Interviewer: The target is Holliday junction resolvase: MSSYGKRKGATFETSVMKWLRSKKVFAERLTKAGAKDEGDIVAMVAGQTYIFELKATKKIDLPKFWAEATVEAENYAKARGLDEIPPRYVIIKRRMAGIDKAWVVENLEQWIERNCE

The starting minibinder is: MDPFEIVFEKGQKLAKEKSPEEAAKEIAELIKEVAEKHPEIDKITLANEINDVLLDLGNKKLALYTLDFLKEKGIINEQIYQFAKFFIEKLPEQ

In silico complex, binder last:
């Protein structure tokens, strides 16, 4: 049997999770479930839950990625009986850059809702 | 030597030998002892380590009982407790 912690191999998702944890964010990877996927990483900062959809692909398709993140946050909330759907973000890997340089993407509607209302 | 690796290894043995509630009580005590011996570990780092141990052990009832005991012992607060329960949703029932 492997040592403690090896159930999470070296992947982009694991790297992002570890980086978030190094910044004192309570974060964990979510298990893939096909159509009922709830996102790749869930995190809590100051009592607020965040759902992250991670993309390490070469081609960037923001409308598709955002639609996926939206459905996954809805699934996460539904599976847990939450009254409100958590905010969601797409994290996009940058080639030839450190993990801390990944893009974090949201749409304008969510940005306004969270920052101005 | 990573003290949470020790907790995990002992937790595996306890989970095989005892009921989920009995094993969870002992696992929570082990975690309390680690927290007391390592006051430099902040609450969020401790929460991430606890979560890794519980998810790696892979038993939903065991994890929920352990979280209950840790909250009772004051090792985790209500926010951490409630959030950690959401991580556990995909574990198999026992």
């Amino acid at each position: 049997m492997s040592s403690y912690g090896k159930r999470k191999g070296a992947t982009f998702e694991t790297s992002v999770m570890k980086w978030l944890r190094s910044k004192k964010v309570f974060a964990e990877r979510l298990t893939k479930a096909g159509a009922k996927d709830e996102g790749d990483i869930v995190a809590m900062v100051a009592g607020q839950t965040y759902i992250f959809e991670l993309k390490a692909t070469k081609k960037i398709d923001l409308p598709k990625f955002w639609a996926e993140a939206t459905v996954e946050a809805e699934n996460y909330a539904k599976a847990r009986g939450l009254d409100e759907i958590p905010p969601r973000y797409v994290i996009i890997k940058r080639r030839m850059a450190g993990i801390d340089k990944a893009w974090v993407v949201e749409n304008l509607e969510q940005w306004i809702e969270r920052n101005c209302e | 030597m990573d003290p949470f690796e020790i907790v995990f290894e002992k937790g595996q043995k306890l989970a095989k030998e005892k009921s989920p509630e009995e094993a969870a009580k002992e696992i929570a005590e082990l975690i309390k002892e680690v927290a007391e011996k390592h006051p430099e570990i902040d609450k969020i780092t401790l929460a991430n380590e606890i979560n890794d141990v519980l998810l790696d052990l892979g038993n939903k009832k065991l994890a929920l009982y352990t979280l209950d005991f840790l909250k009772e012992k004051g090792i985790i607060n209500e926010q951490i407790y409630q959030f950690a329960k959401f991580f556990i949703e995909k574990l198999p029932e026992q």

Designer: All structures here, and all gains or losses in binding, are computed rather than measured.

Interviewer: Is binding preserved in the binder's Q12K, N48E mutant?

Designer: No, predicted binding falls sharply, so the starting sequence remains the working design. Binder Q12 has no steady target contact, but N48, on helix 3, lies against target F26 and hydrogen-bonds to R21 and the backbone of V25 and A27. The mutant has no reliable bound structure. Glutamate lacks asparagine's hydrogen-bond donor, making N48E the likelier cause.

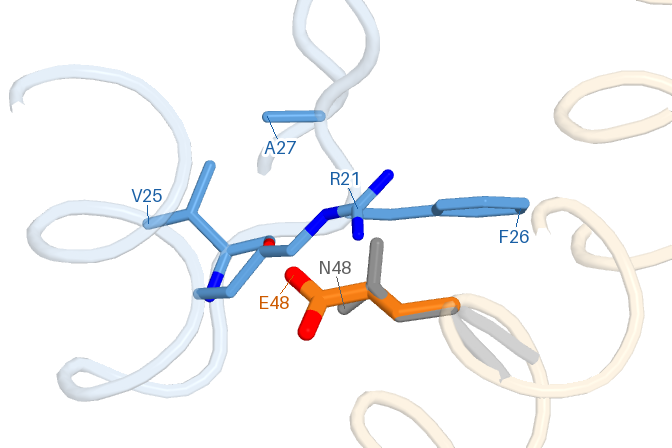
N48E overlaid on the earlier pose, with the old side chain gray, the new one orange, and target R21, V25, F26 and A27 blue. In every panel, a dashed line is a polar contact in that particular model; only those that persist from model to model count as bonds in the text.

Interviewer: Does the D52N, F86L mutant outperform the working design?

Designer: No, they are predicted to perform alike, and neither substitution is kept. Binder position 52 trades a salt bridge with target R21 for a hydrogen bond and leaves Y4, but it also stops placing a negative charge near target E28. Those effects may cancel. On helix 5, binder L86 still touches target R80, though not L82.

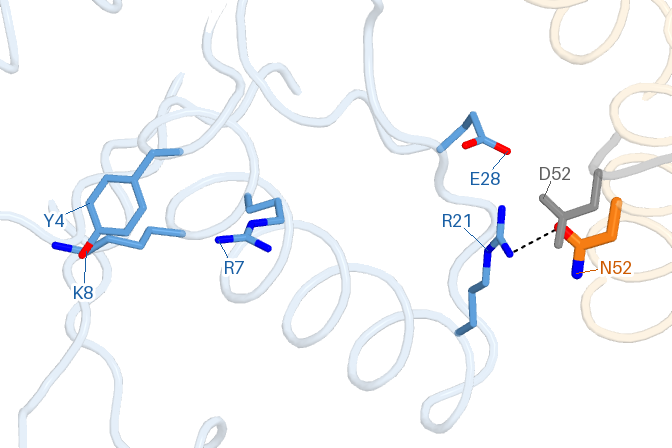
D52N with target Y4, R21 and E28.

Interviewer: Would A63S with F87L strengthen the binder's grip?

Designer: Yes, the predicted gain is large, and both join the working design. Binder position 87, on helix 5, keeps target F26 and E28 while giving up V42. Elsewhere, binder E5 gains a hydrogen bond to target S2, and binder L55 meets target R7. The smaller leucine may let the helices settle better, but S63, though without steady target contact, could contribute indirectly.

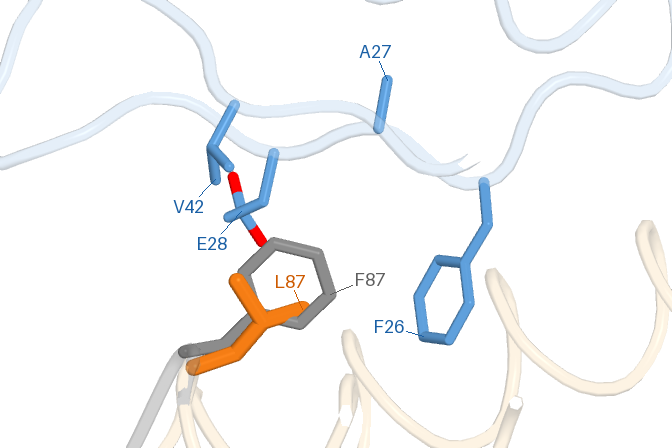
F87L with target F26, E28 and V42.

Interviewer: Would I44R with L87F be a step backward?

Designer: Yes, predicted binding worsens greatly, and no convincing complex emerges. Binder I44 normally rests against target K24, V25 and F26, so arginine would bring positive charge to a partly nonpolar patch beside a lysine. Restoring the binder's bulkier F87 may add to the cost.

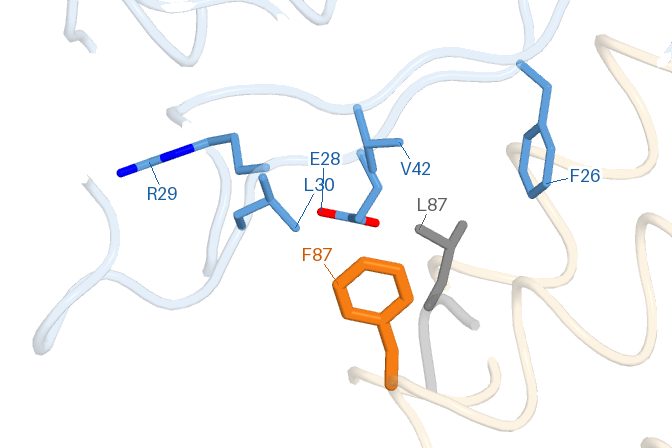
L87F with target F26, E28 and V42.

Interviewer: In what direction, if any, would D42G with Q79E move binding?

Designer: Steeply downward, by prediction. Glycine removes the contact between binder loop residue D42 and target K24, and may loosen that loop. Binder position 79 moves from target G47 to M44, a nonpolar neighbor for a charged group. Binder D52 also loses a salt bridge to target R7. Either substitution could be responsible.

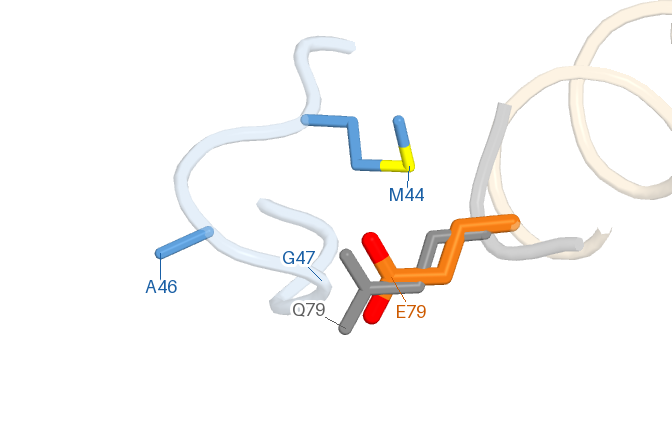
Q79E with target M44, A46 and G47.

Interviewer: Does the V53F, L55A mutant hold on more tightly?

Designer: Seemingly not; its modelled grip is far looser. On helix 3, binder V53 touches target Y4, while binder L55 touches target R7 and E28. Neither replacement keeps a steady contact. Alanine is probably too short, and phenylalanine's extra bulk may not fit where valine sits.

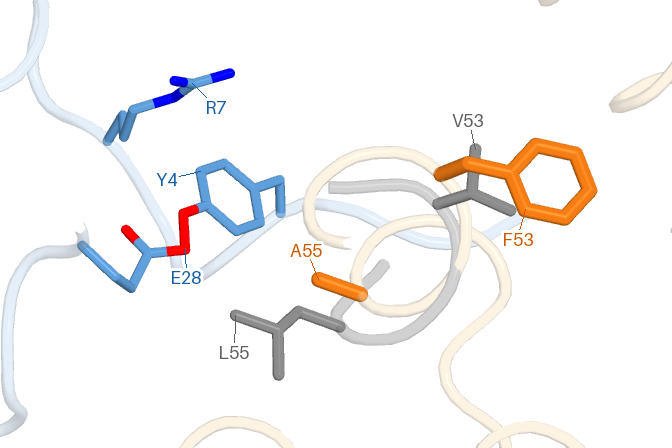
V53F and L55A with target Y4, R7 and E28.

Interviewer: Does binding survive D52L with Q79E?

Designer: It is predicted to be much reduced. In the working design, binder D52 forms salt bridges with target R7, K8 and R21. Leucine still touches target Y4 and R21 but cannot pair with those charges, a plausible cost. However, binder E79 again shifts to target M44, and its presence in two poor mutants makes it suspect too.

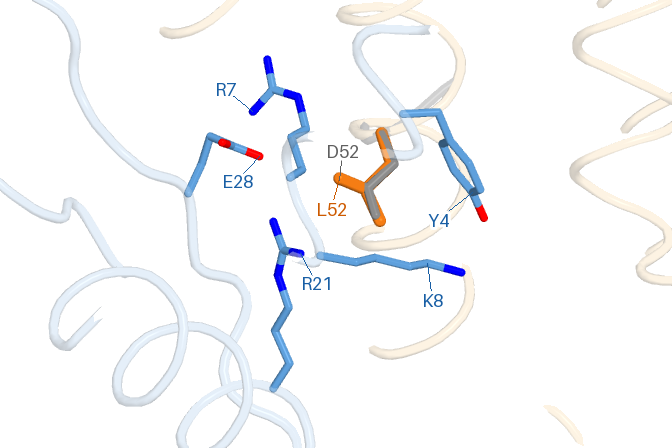
D52L with target Y4, R7, K8 and R21.

Interviewer: Does the A84M, L91I mutant bind better than the working design?

Designer: No, it is expected to underperform. Binder position 84 touches target F26 either way, and position 91 has no steady contact before or after. Nearby, binder I80 loses target F26 and binder F83 loses target T49, suggesting that the longer methionine nudges its helix 5 neighbors out of place.

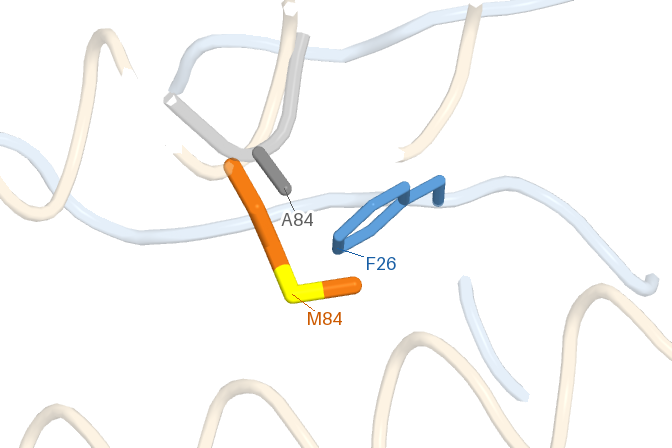
A84M with target F26.

Interviewer: Would D52N with F83Q strengthen the grip?

Designer: No, the computed grip weakens severely, with no dependable placement on the target. Binder F83 normally covers a largely nonpolar patch made of target F26, V42, A43, M44 and T49, which polar glutamine should suit poorly. D52N gives up salt bridges, but it is tolerated alongside F86L in the starting design, so suspicion falls mainly on F83Q.

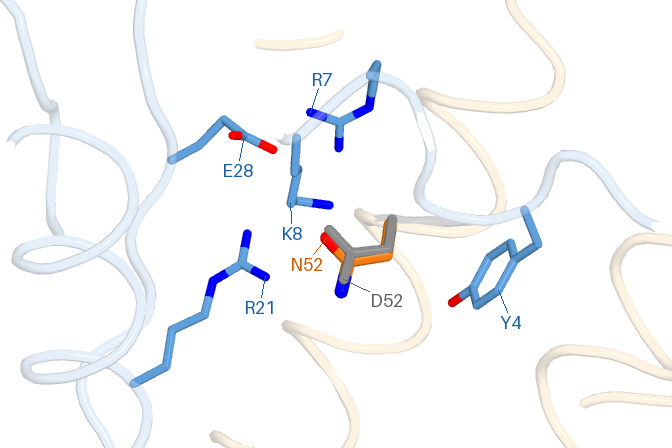
D52N overlaid on the earlier pose, with target R7, K8, R21 and E28.

Interviewer: Would E5D with D56E set the binder back?

Designer: No, the prediction is more like standing still, and neither is carried forward. Binder position 5 exchanges target S2 and Y4 for hydrogen bonding to S3. Binder E56 loses a hydrogen bond to the target's G5 backbone but retains Y4 and the salt bridge with R7. Some neighboring contacts disappear too, so this region seems to tolerate modest rearrangement.

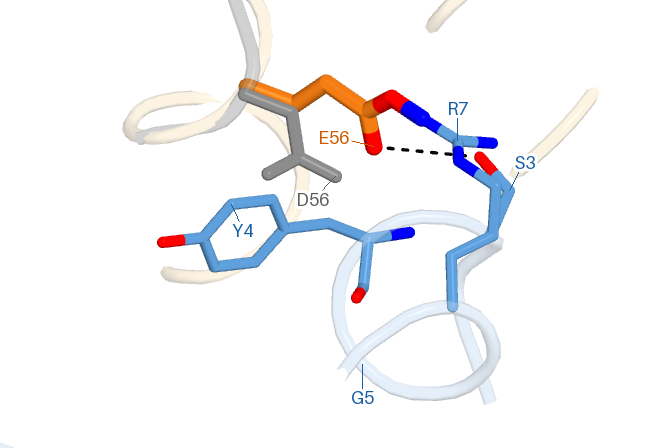
D56E with target S3, Y4, G5 and R7.

Interviewer: Which way, if any, would F4D with F83T move binding?

Designer: Far downward in the prediction, which offers no trustworthy bound arrangement. Binder F4 only grazes target Y4, whereas binder F83 spans the patch around target F26 and V42. Small, polar threonine probably cannot replace that ring, although aspartate at position 4 might also disturb the binder's first helix.

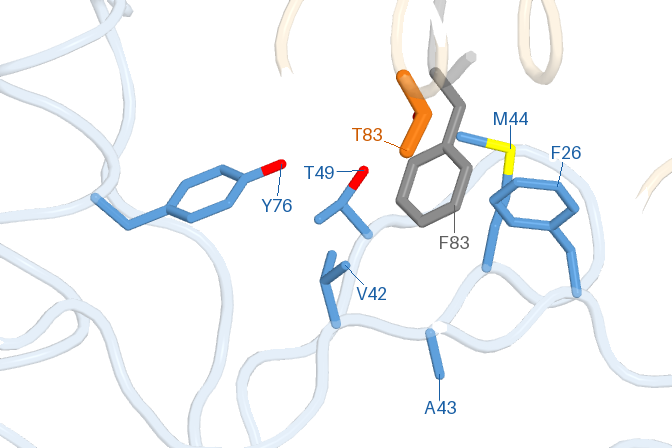
F83T with target F26, V42, M44 and T49.

Interviewer: Does the N48S, A84V mutant hold the target more tightly?

Designer: Apparently not; its predicted hold is much weaker, and how it would dock is uncertain. Serine may be too short to reproduce binder N48's hydrogen bonds to target R21 and the V25 and A27 backbone. Branched valine at binder position 84 could also crowd target F26. The two effects cannot be separated here.

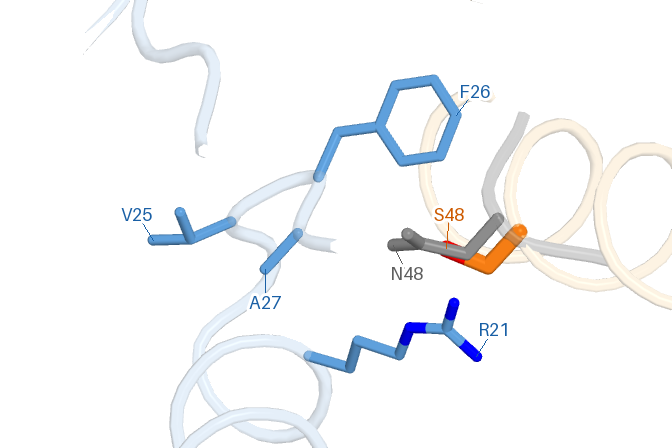
N48S with target R21, V25, F26 and A27.

Interviewer: Is binding preserved with F8L and N51L?

Designer: No, computed binding drops a long way. Binder N51 touches target F26 and hydrogen-bonds to E28. Leucine touches both but offers the carboxylate no hydrogen bond. Binder position 8, on helix 1, also lets go of target Y4, as does binder E5, so both sites may contribute.

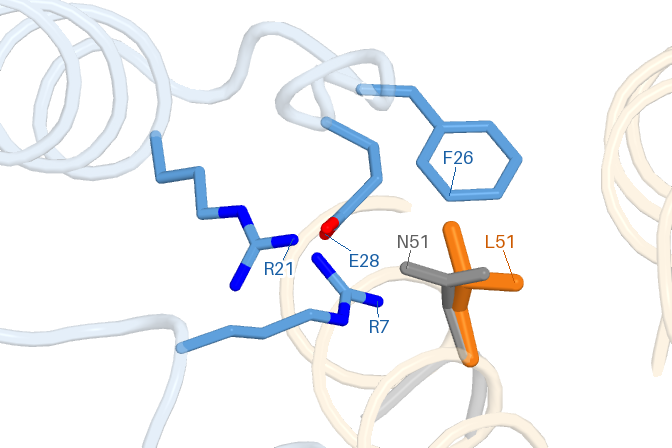
N51L with target F26 and E28.

Interviewer: Does the E9L, K90M mutant outperform the working design?

Designer: No, they come out about level in the prediction, so the working design stands. Binder position 9 loses its hydrogen bond to target S2. Binder loop position 90 loses its salt bridge to target E38, with methionine only brushing E38 and R80. These polar links appear dispensable, perhaps because water competes for them.

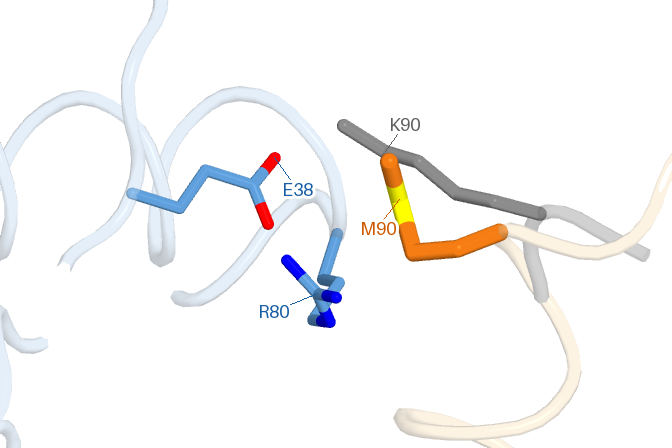
K90M with target E38 and R80.

Interviewer: Would E49L with K90R tighten the grip?

Designer: No, predicted binding stays roughly where it is, and neither is adopted. Binder L49 only skims target Y4, where glutamate makes a hydrogen bond. Binder R90 preserves the salt bridge to target E38 but sits near the like-charged target R80, so arginine offers no evident advantage.

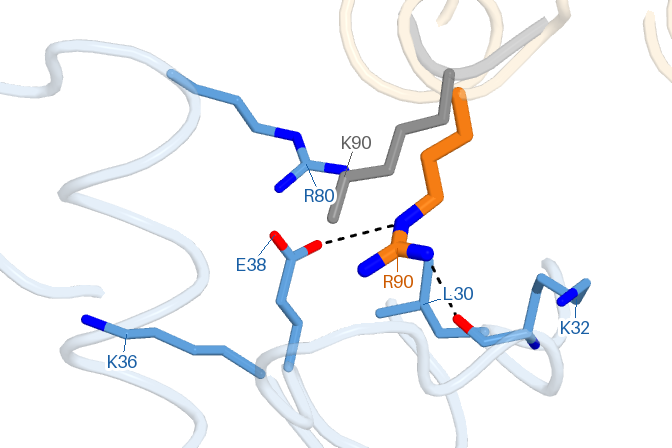
K90R with target E38 and R80.

Interviewer: Would K43I with N77D be a step backward?

Designer: No, it is a predicted step forward, and both enter the working design. Neither binder position, 43 on helix 3 or 77 in a loop, steadily touches the target before or after, so their contacts don't explain it. Elsewhere, binder L55 gains target A33, binder D56 pairs with target K32, and binder K90 meets target G34. Binder D52 loses its bridges to target R7 and K8. The benefit may be indirect.

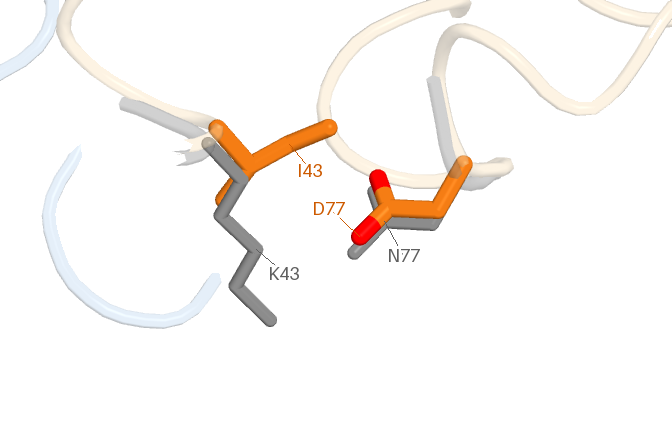
K43I and N77D, with no target residue close enough to be drawn.

Interviewer: In what direction, if any, would F86Y with L87F take binding?

Designer: Sharply downward, as modelled. Binder Y86 gains target L30, Y76 and a hydrogen bond to E38, but loses L82 and a backbone hydrogen bond with R80. Binder F87 leaves target F26 for L30 and V42, and the recent contacts of binder L55 and D56 with target A33 and K32 vanish. Both mutants restoring F87 fare badly, which suggests leucine fits better, though neither isolates it.

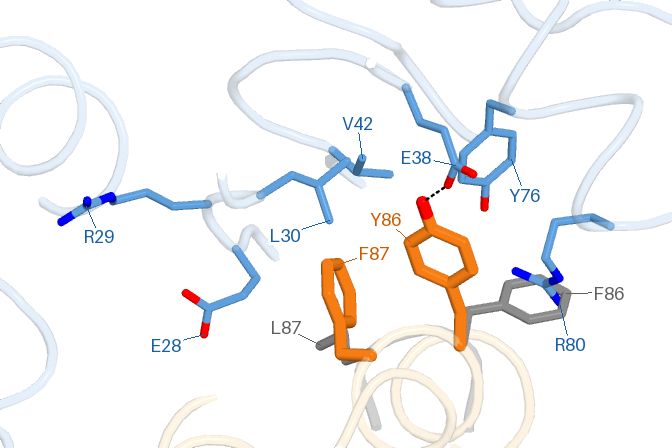
F86Y and L87F, with the old binder overlaid on the new pose, near target E28, L30, E38, V42, Y76 and R80.

Interviewer: Does the T45D, Q79T mutant hold on more firmly?

Designer: Seemingly not; its expected grip is far weaker, with no credible docked structure. Binder T45 hydrogen-bonds to target K24, and binder Q79 rests against target G47. Aspartate might look suited to a lysine, but binder D42 already pairs with it, so the two acids may repel. Shortening position 79 could also matter.

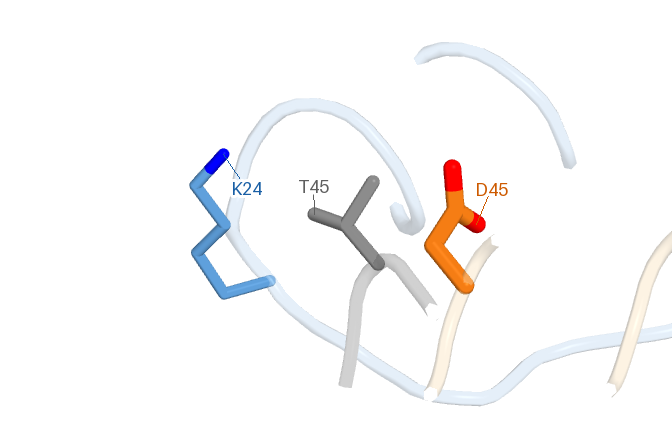
T45D overlaid on the earlier pose, with target K24.

Interviewer: Is binding preserved in the L55A, F83I mutant?

Designer: No, it is predicted to fall heavily, and the binder shifts on the target. Binder I83 keeps target F26 and V42 but loses A43, M44 and T49. Binder A55 scarcely reaches target K32, where leucine covers E28, K32 and A33. Both replacements are nonpolar, so size and shape probably matter as well.

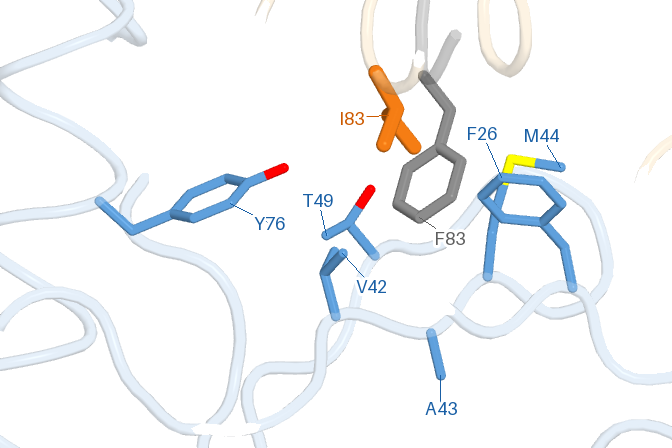
F83I with target F26, V42, A43, M44 and T49.

Interviewer: Which design is best overall?

Designer: The one carrying K43I, A63S, N77D and F87L, predicted to bind far better than the start, with a confidently modelled interface: MDPFEIVFEKGQKLAKEKSPEEAAKEIAELIKEVAEKHPEIDIITLANEINDVLLDLGNKKLSLYTLDFLKEKGIIDEQIYQFAKFLIEKLPEQ

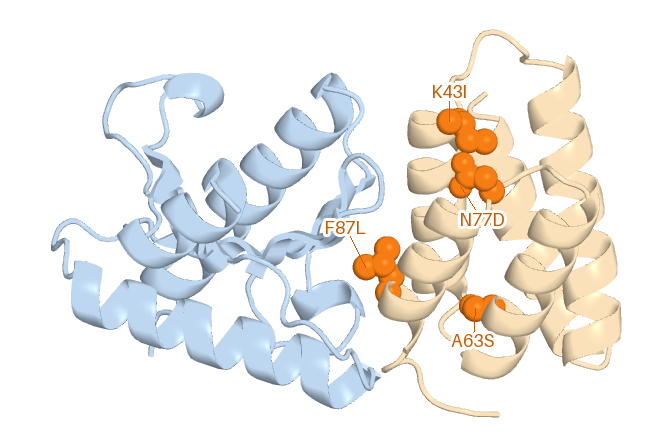
The final complex, with the target pale blue, the binder pale orange and side chains that differ from the start as orange spheres.

Interviewer: What does this target want from a binder?

Designer: The predictions favor helices 3 and 5 gathered around target F26. On the binder, that means nonpolar I44, a broad ring at F83, a small residue at 84, and leucine at both 55 and 87. They also favor the amides of binder N48, for target R21 and the nearby backbone, and binder N51, for target E28. Around these, binder D42, D52 and D56 pair with target K24, R21 and K32 respectively, while binder positions 5, 9, 49 and 90 appear more forgiving.

Because the substitutions come in pairs, each preference is an inference. With that caution, the predictions favor keeping those amides, and avoiding smaller side chains at 55 or 83, extra bulk at 84 or 87, and new charges at 44, 45, 48 or 79.